Designing a small binder against a ketoacyl synthase domain

One phenylalanine marked the middle of this site, on a strand whose backbone was free to pair with another protein. It belonged to our target, a beta-ketoacyl synthase N-terminal domain-containing protein from Pasteurellaceae. Every structure and outcome here was computed by a model, and real binding may differ.

The target sequence: MEVIAEFQVTEQLDDKTLRQRLKELGVDARRLSRFTQLALLGALNLREFVNGESAVYLGSNFNSPSKFYKMFNNLLQEHLPSPLDFMANINNAAVFQIAQSLDLQGAGIFLALEKHEMAKLFDLAELDLAPNQTALIGWVFEHPQQHQQDESCWWVVRGL

The starting binder, 64 residues long: MKRYIVFIRAKSFDEAVERLKKVFRVFSGDPEELRDFLKKIRSDDIVAGDDDDDRGVYMFPLEV

Structure prediction before any mutation:
């Protein structure tokens, strides 16, 4: 597996600036969570390296946005999330929004990981990718209080 | 024991399970644990799609 491109969001972006940057990339982000907006900003900057067959592998940790926490608690305590809760989380799921924005038909996988486990995203991509298939690999973290600690780090990889 | 949540965008439940097996191998590596996990997967896992795409998003709890 070969890394062919990378992009990292290095700016501290408030909500207004982040939304404006996404508008410049052709995305109306007004109804998207900040987590999804951070993910889109990273991934869309690599659009020239992907195609309709590309996959997406995204990781983030458990102290990320409250919507994933709600789904996690519902799954563990109620055994299944309600259909309505699931639909709401799909509309805000970053992998789904990236795939829709870039018209990707490949696999889309999100893993809730600790940051030190991030290499497992690359291990998964190496196992899952067909020869010459490209993929976006991303690490996104929305800090609950301090935007300067937000992360959106992205790579494009190709199966060999 | 660690707990993960896995979201898989796939065209069918069967495709989602095949990709979940790869996720499990990345984290576990133990064939006996993979076999036991697959026996616990419920047939009524959650599926969602949109009007113009038959793809669904599947959510799996994963313990390793």
């Amino acid at each position: 597996m070969e890394v062919i491109a990378e992009f990292q969001v290095t700016e501290q972006l408030d909500d207004k600036t982040l939304r404006q940057r996404l508008k410049e990339l052709g995305v109306d982000a007004r109804r998207l969570s900040r987590f999804t907006q951070l993910a889109l900003l990273g991934a869309l900057n690599l659009r020239e390296f992907v195609n309709g067959e590309s996959a997406v592998y995204l990781g983030s940790n458990f102290n990320s946005p409250s919507k994933f926490y709600k789904m996690f608690n519902n799954l563990l305590q109620e055994h299944l999330p309600s259909p309505l809760d699931f639909m709401a989380n799909i509309n805000n799921a970053a992998v789904f929004q990236i795939a829709q924005s870039l018209d990707l038909q490949g696999a889309g996988i999100f893993l809730a990981l600790e940051k030190h486990e991030m290499a497992k995203l690359f291990d998964l991509a190496e196992l899952d990718l067909a020869p010459n298939q490209t993929a976006l690999i991303g690490w996104v973290f929305e800090h609950p209080q301090q935007h300067q600690q937000d992360e959106s780090c992205w790579w494009v990889v190709r199966g060999l | 024991m660690k707990r993960y949540i896995v979201f898989i965008r796939a065209k069918s439940f069967d495709e989602a399970v095949e990709r979940l097996k790869k996720v499990f191998r990345v984290f576990s590596g133990d064939p006996e644990e993979l076999r036991d996990f697959l026996k616990k997967i419920r047939s009524d896992d959650i599926v969602a799609g949109d009007d113009d795409d038959d793809r669904g998003v599947y959510m799996f709890p994963l313990e390793v």

That phenylalanine was target F110. The binder's first strand paired with target G108, F110 and A112, its first helix lay against the target helix carrying L124 and D128, and its other strands faced a hydrophobic patch around target F86. Each mutant was compared with the baseline, the best design up to that point, and all changes were in the binder.

The first mutant combined R3→D and P61→K, replacing residues that touched target F72 and L75, respectively. It ranked about level with the baseline and was not kept. Neither new residue held a contact and the pose shifted, so the original contacts seemed dispensable.

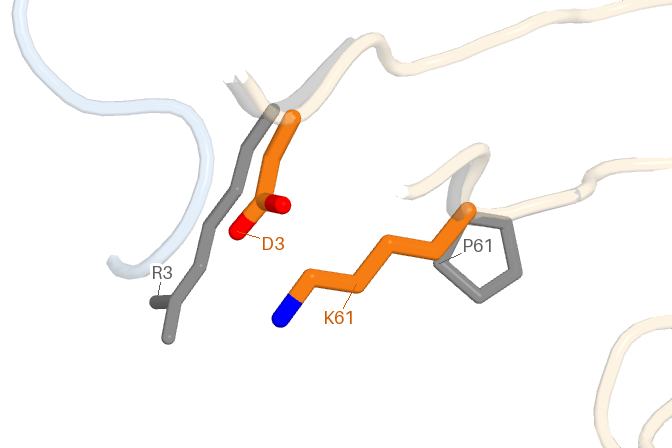
R3→D and P61→K, with the old binder overlaid on the new pose, old side chains gray, new ones orange, and no target residue (blue in other close-ups) near enough to draw. Only one of the repeated predictions is pictured each time, with dashes for its possible hydrogen bonds; some don't hold up in repeat predictions, and the text doesn't count them.

Next came I8→R, where the isoleucine rested against target I109. This was predicted to diminish binding sharply. The model could not place the binder with confidence, perhaps because a long, charged side chain suited this hydrophobic spot poorly.

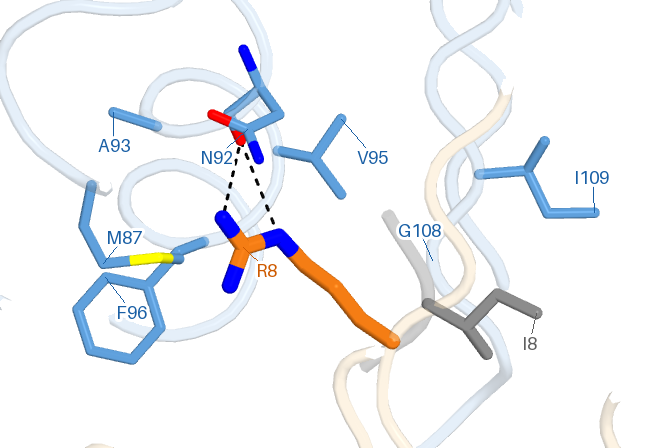
I8→R with target F96, G108 and I109.

V23→W and M59→L came together. V23 had touched target L124, and M59 had met target M71 and F86. The mutant scored far below the baseline. No reliable complex emerged; tryptophan may have crowded the helix interface, though either change could have been responsible.

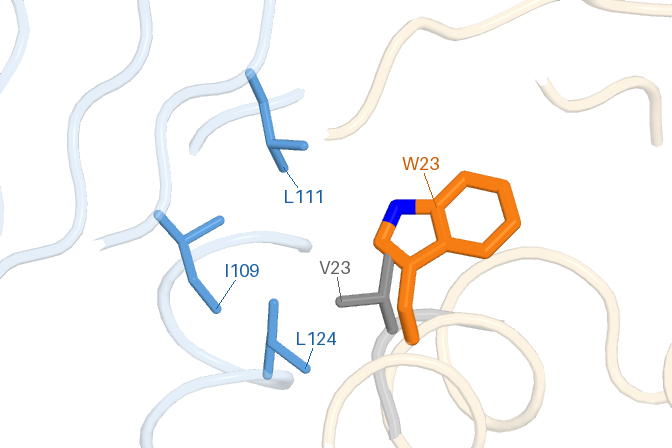
V23→W with target I109, L111 and L124.

Then came K2→H, R9→Q and V23→F. K2 had formed a salt bridge with target E117, and V23 had touched target L124. R9 had contacted target A99 and G108 and hydrogen-bonded to the backbones of L104 and G108. The trio ranked worse. H2 lost the bridge, Q9 kept only G108, and F23 met target L111. Binder I5 also lost its backbone bond to target A112, suggesting that the strand pairing had frayed.

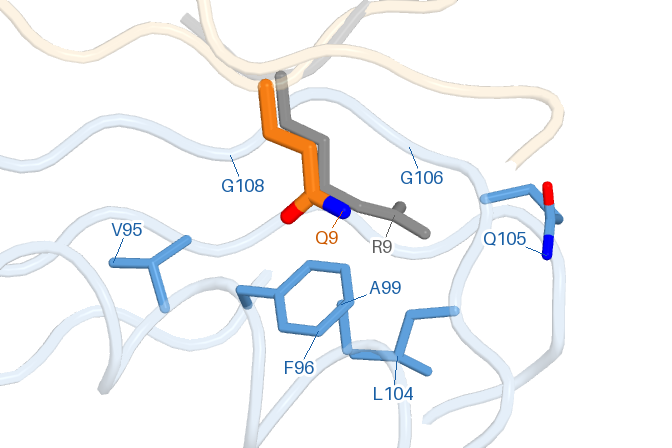
R9→Q with target A99, L104 and G108.

V6→M lengthened a side chain that lay against target L111. The result was expected to be a weaker binder. Methionine reached both target I109 and L111, so the extra contact did not help; perhaps valine's preference for strands mattered more.

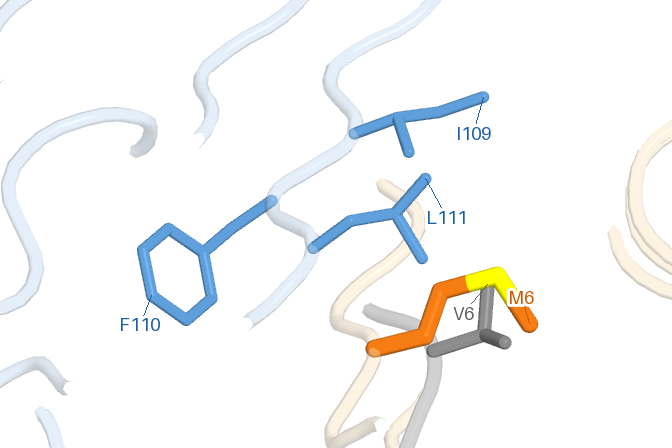
V6→M with target I109, F110 and L111.

I8→V removed one carbon from the residue touching target I109. It underperformed in silico. Valine still reached I109, but probably filled the space less well. Together with the arginine result, this suggested a need for both hydrophobicity and the right size.

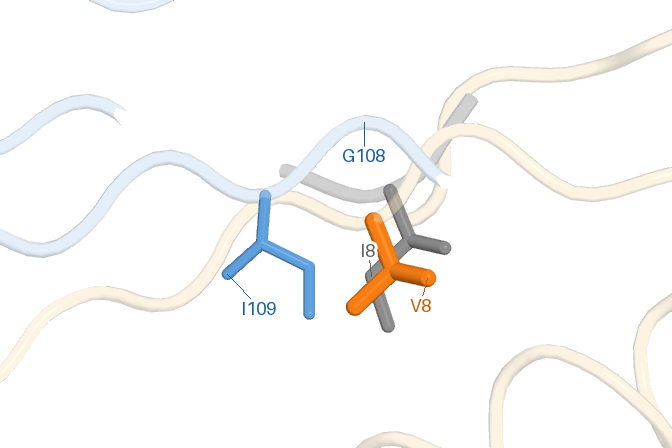
I8→V with target G108 and I109.

K22→L was paired with V47→H. K22 had touched target L127 and formed a salt bridge with D128, while V47 had no lasting contact. The ranking hardly moved, and the baseline stayed. Leucine touched D128 without a bridge and histidine grazed target P83, so this bridge appeared nonessential.

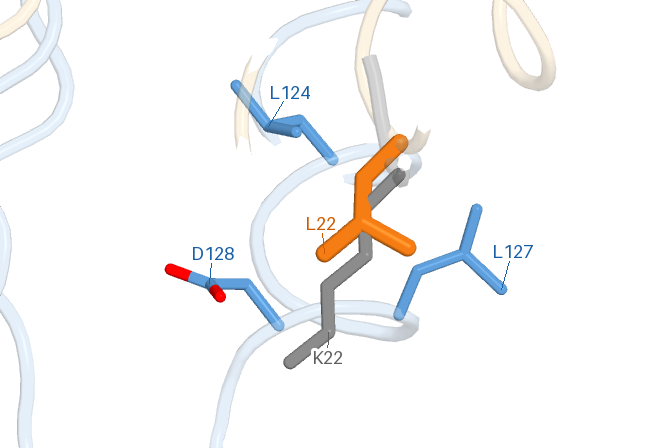
K22→L with target L124, L127 and D128.

R19→K came with P61→V. R19 had touched target A107 and formed a salt bridge with D128, and P61 had met target L75. This mutant scored above the baseline and replaced it. Lysine kept those partners and added target I109, while valine made no stable contact. The lysine may have fitted more snugly, or valine may have suited the binder's strand better than proline.

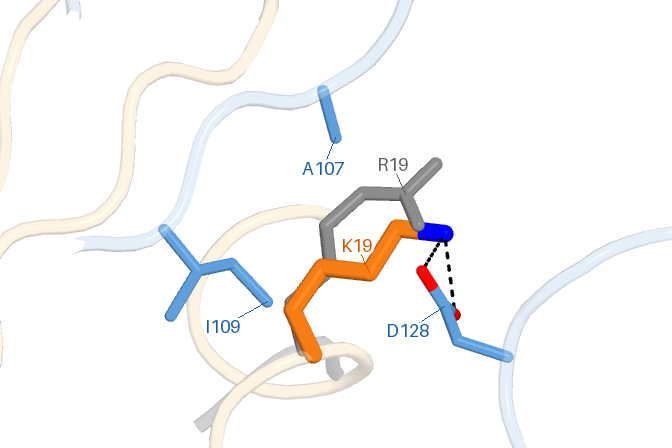
R19→K with target A107, I109 and D128.

Y4→F removed the hydroxyl from a tyrosine that touched target L113 and hydrogen-bonded to E117. The mutant ranked worse. Phenylalanine lost both partners and only brushed target A112, suggesting that the hydroxyl had held the ring in place.

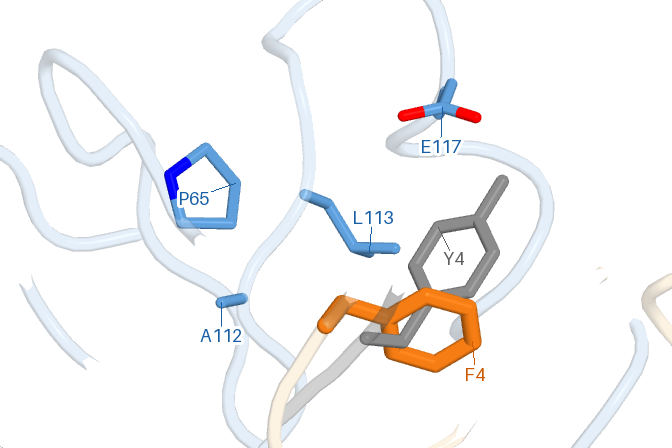
Y4→F with target A112, L113 and E117.

K19→Q, R25→E and F27→Y all altered the first helix. K19 had held its bridge to target D128, R25 had touched target L127, and F27 had met target L111, L113 and K120. A far weaker binder was predicted. The model found no dependable arrangement. Losing positive charge near target D123 and D128 could explain this, as could burying a new hydroxyl.

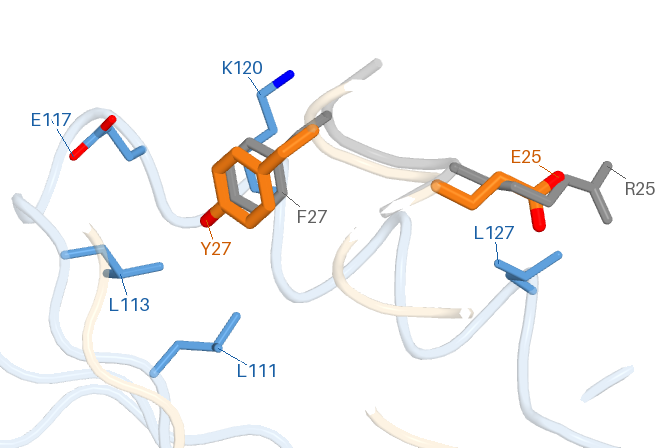
F27→Y and R25→E with target L111, L113, K120 and L127.

Another mutant carried I5→P, D45→Y and A48→I. In the current baseline, I5 touched target F62 and bonded to the backbone of A112, D45 had no regular partner, and A48 touched target F96. The mutant outperformed that design in silico and became the baseline. Proline kept the backbone bond, necessarily through its carbonyl, and lay against target F62, F68 and A112. Y45 skimmed target F72 and L76, and I48 held no contact. Binder R3 gained target Y69, and binder I46 gained target F72 and L75. Better hydrophobic packing was a plausible cause, though no single change could be credited.

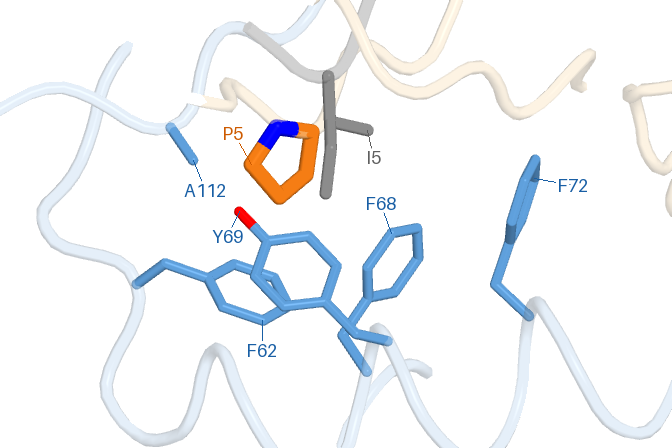
I5→P with target F62, F68 and A112.

P5→H, K22→Y and I46→Q followed. P5 had met target F62, F68 and A112, K22 had bridged to target D128, and I46 had touched target F72 and L75. The mutant ranked far worse. The pose shifted, H5 kept only A112, Y22 touched target L127 and D128 without a bridge, and Q46 lost its contacts. Since the bridge had seemed expendable earlier, the lost hydrophobic packing was the likelier cause.

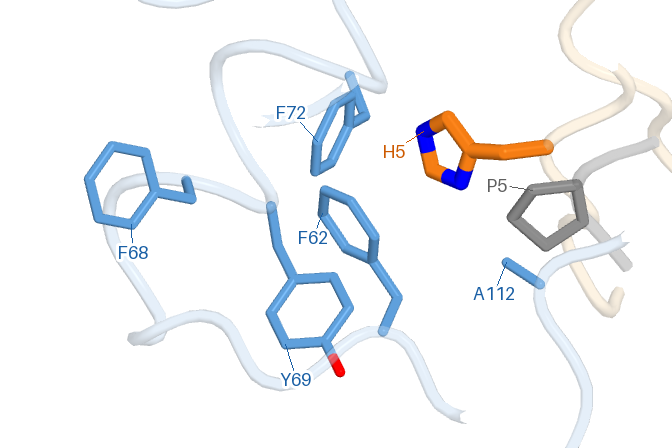
P5→H with target F62, F68 and A112.

I46→L reshaped the same side chain against target F72 and L75. It scored about the same and was not adopted. Leucine kept both partners and added target L76 and P83, so this patch seemed to accept either branched hydrocarbon.

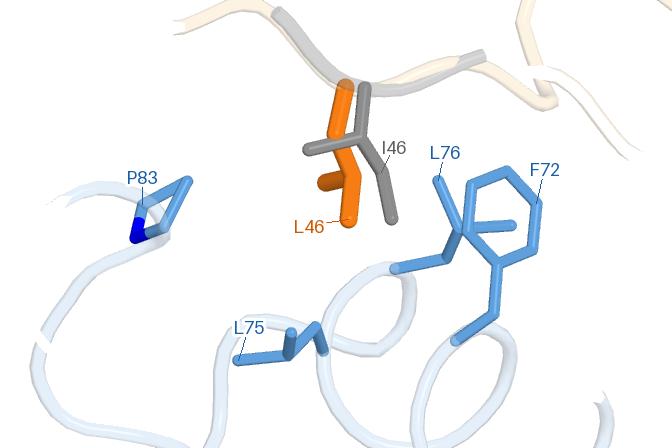
I46→L with target F72, L75, L76 and P83.

R55→F changed a loop residue that by now only grazed target Q105. This was predicted to boost binding, and it became the baseline. The ring settled against Q105, binder I48 gained target F86 and I90, and binder F27 regained target L111, although binder V6 lost it. A flat ring probably seated this loop better than a flexible, charged chain.

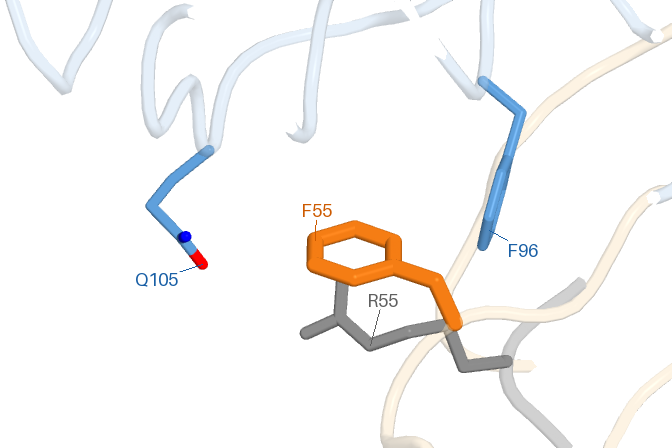
R55→F with target F96 and Q105.

R3→K, V26→I and Y45→V were tried together. R3 had touched target Y69, V26 had met target K120, D123 and L124, and Y45 had skimmed target F72 and L76. The combination scored below the baseline. K3 and I26 kept their partners, but V45 had none. Binder D44 lost target L76, and binder I48 lost target I90 while gaining P83. The loop may have loosened, but the contacts gave no clear answer.

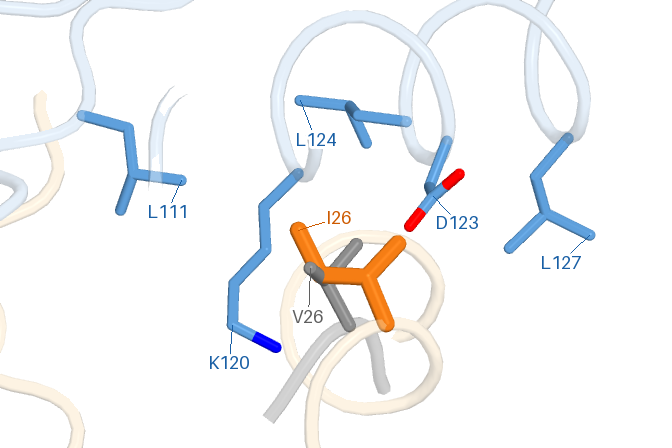
V26→I with target K120, D123 and L124.

F27→M was combined with R35→P. F27 had touched target L111 and K120, while R35, in the binder's second helix, had no steady partner. The pair underperformed in silico. Methionine traded L111 for L113, and proline, still without a contact, may have disrupted its helix.

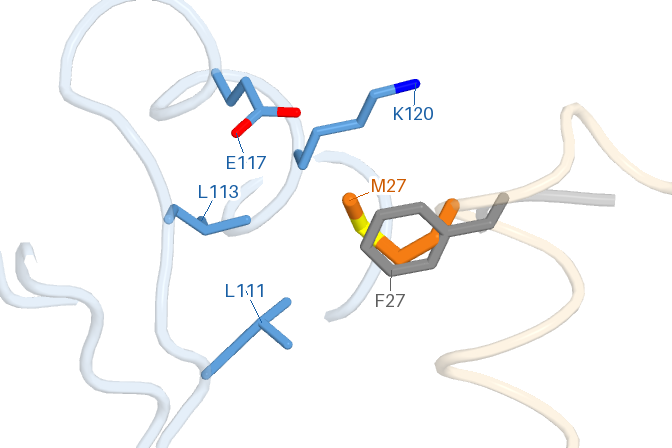
F27→M with target L111, L113 and K120.

F27→M appeared again, now with V57→L, replacing residues that touched target L111 and K120, and target I90 and F96, respectively. Predicted binding was essentially unchanged, so the baseline stood. Methionine made the same trade, leucine met target A93 and F96, and binder K2 lost its bridge to target E117. This pointed to R35→P as the earlier problem, unless V57→L had offset a cost of methionine.

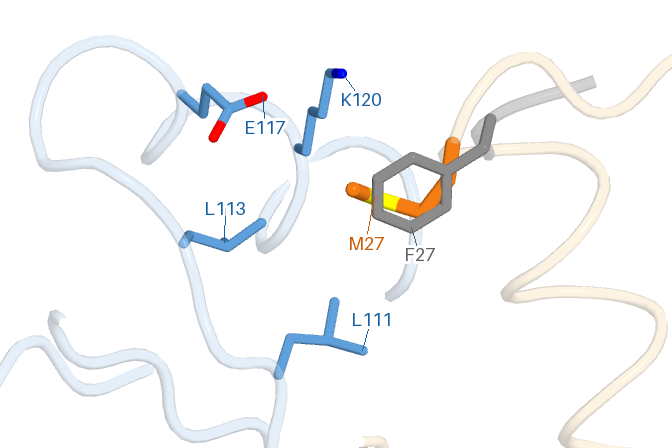
F27→M with target L111, L113, E117 and K120.

The best design overall carried I5→P, R19→K, D45→Y, A48→I, R55→F and P61→V. It ranked far better than the start, with a confidently predicted interface.

Its sequence: MKRYPVFIRAKSFDEAVEKLKKVFRVFSGDPEELRDFLKKIRSDYIVIGDDDDDFGVYMFVLEV

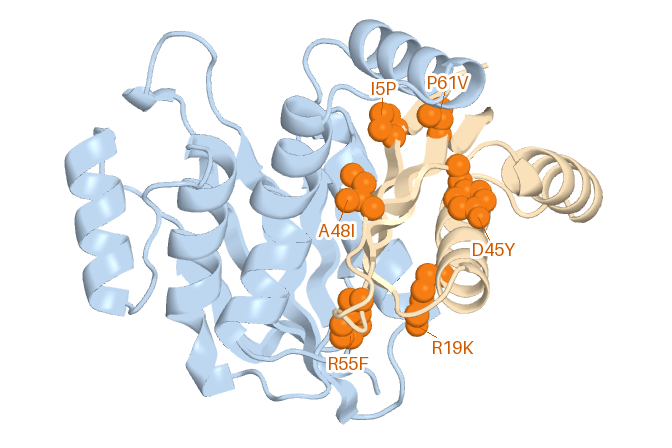
The whole final complex, with the target pale blue, the binder pale orange and the changed side chains as orange spheres.

So what did this target want? The predictions favored a binder strand paired through P5, F7 and R9 with the backbone of target A112, F110 and G108. Along it, they preferred a tyrosine at binder position 4 for target E117, valine at 6, and isoleucine at 8 against target I109. On the binder helix, the favored design had lysine at 19 for target D128, compact valines at 23 and 26 near target L124, and phenylalanine at 27, where methionine seemed tolerable.

The target's patch of F68, F72, L75, F86, I90 and F96 was best served by hydrophobic residues at binder positions 5, 46, 48, 57 and 61, with a ring at 55 against target Q105. The predictions argued against charge or a smaller side chain at 8, and against removing the hydroxyl at 4. More tentatively, since these came in combinations, they disfavored large rings at 23, polar residues at 5 and 46, less positive charge at 19 and 25, and proline in the second helix.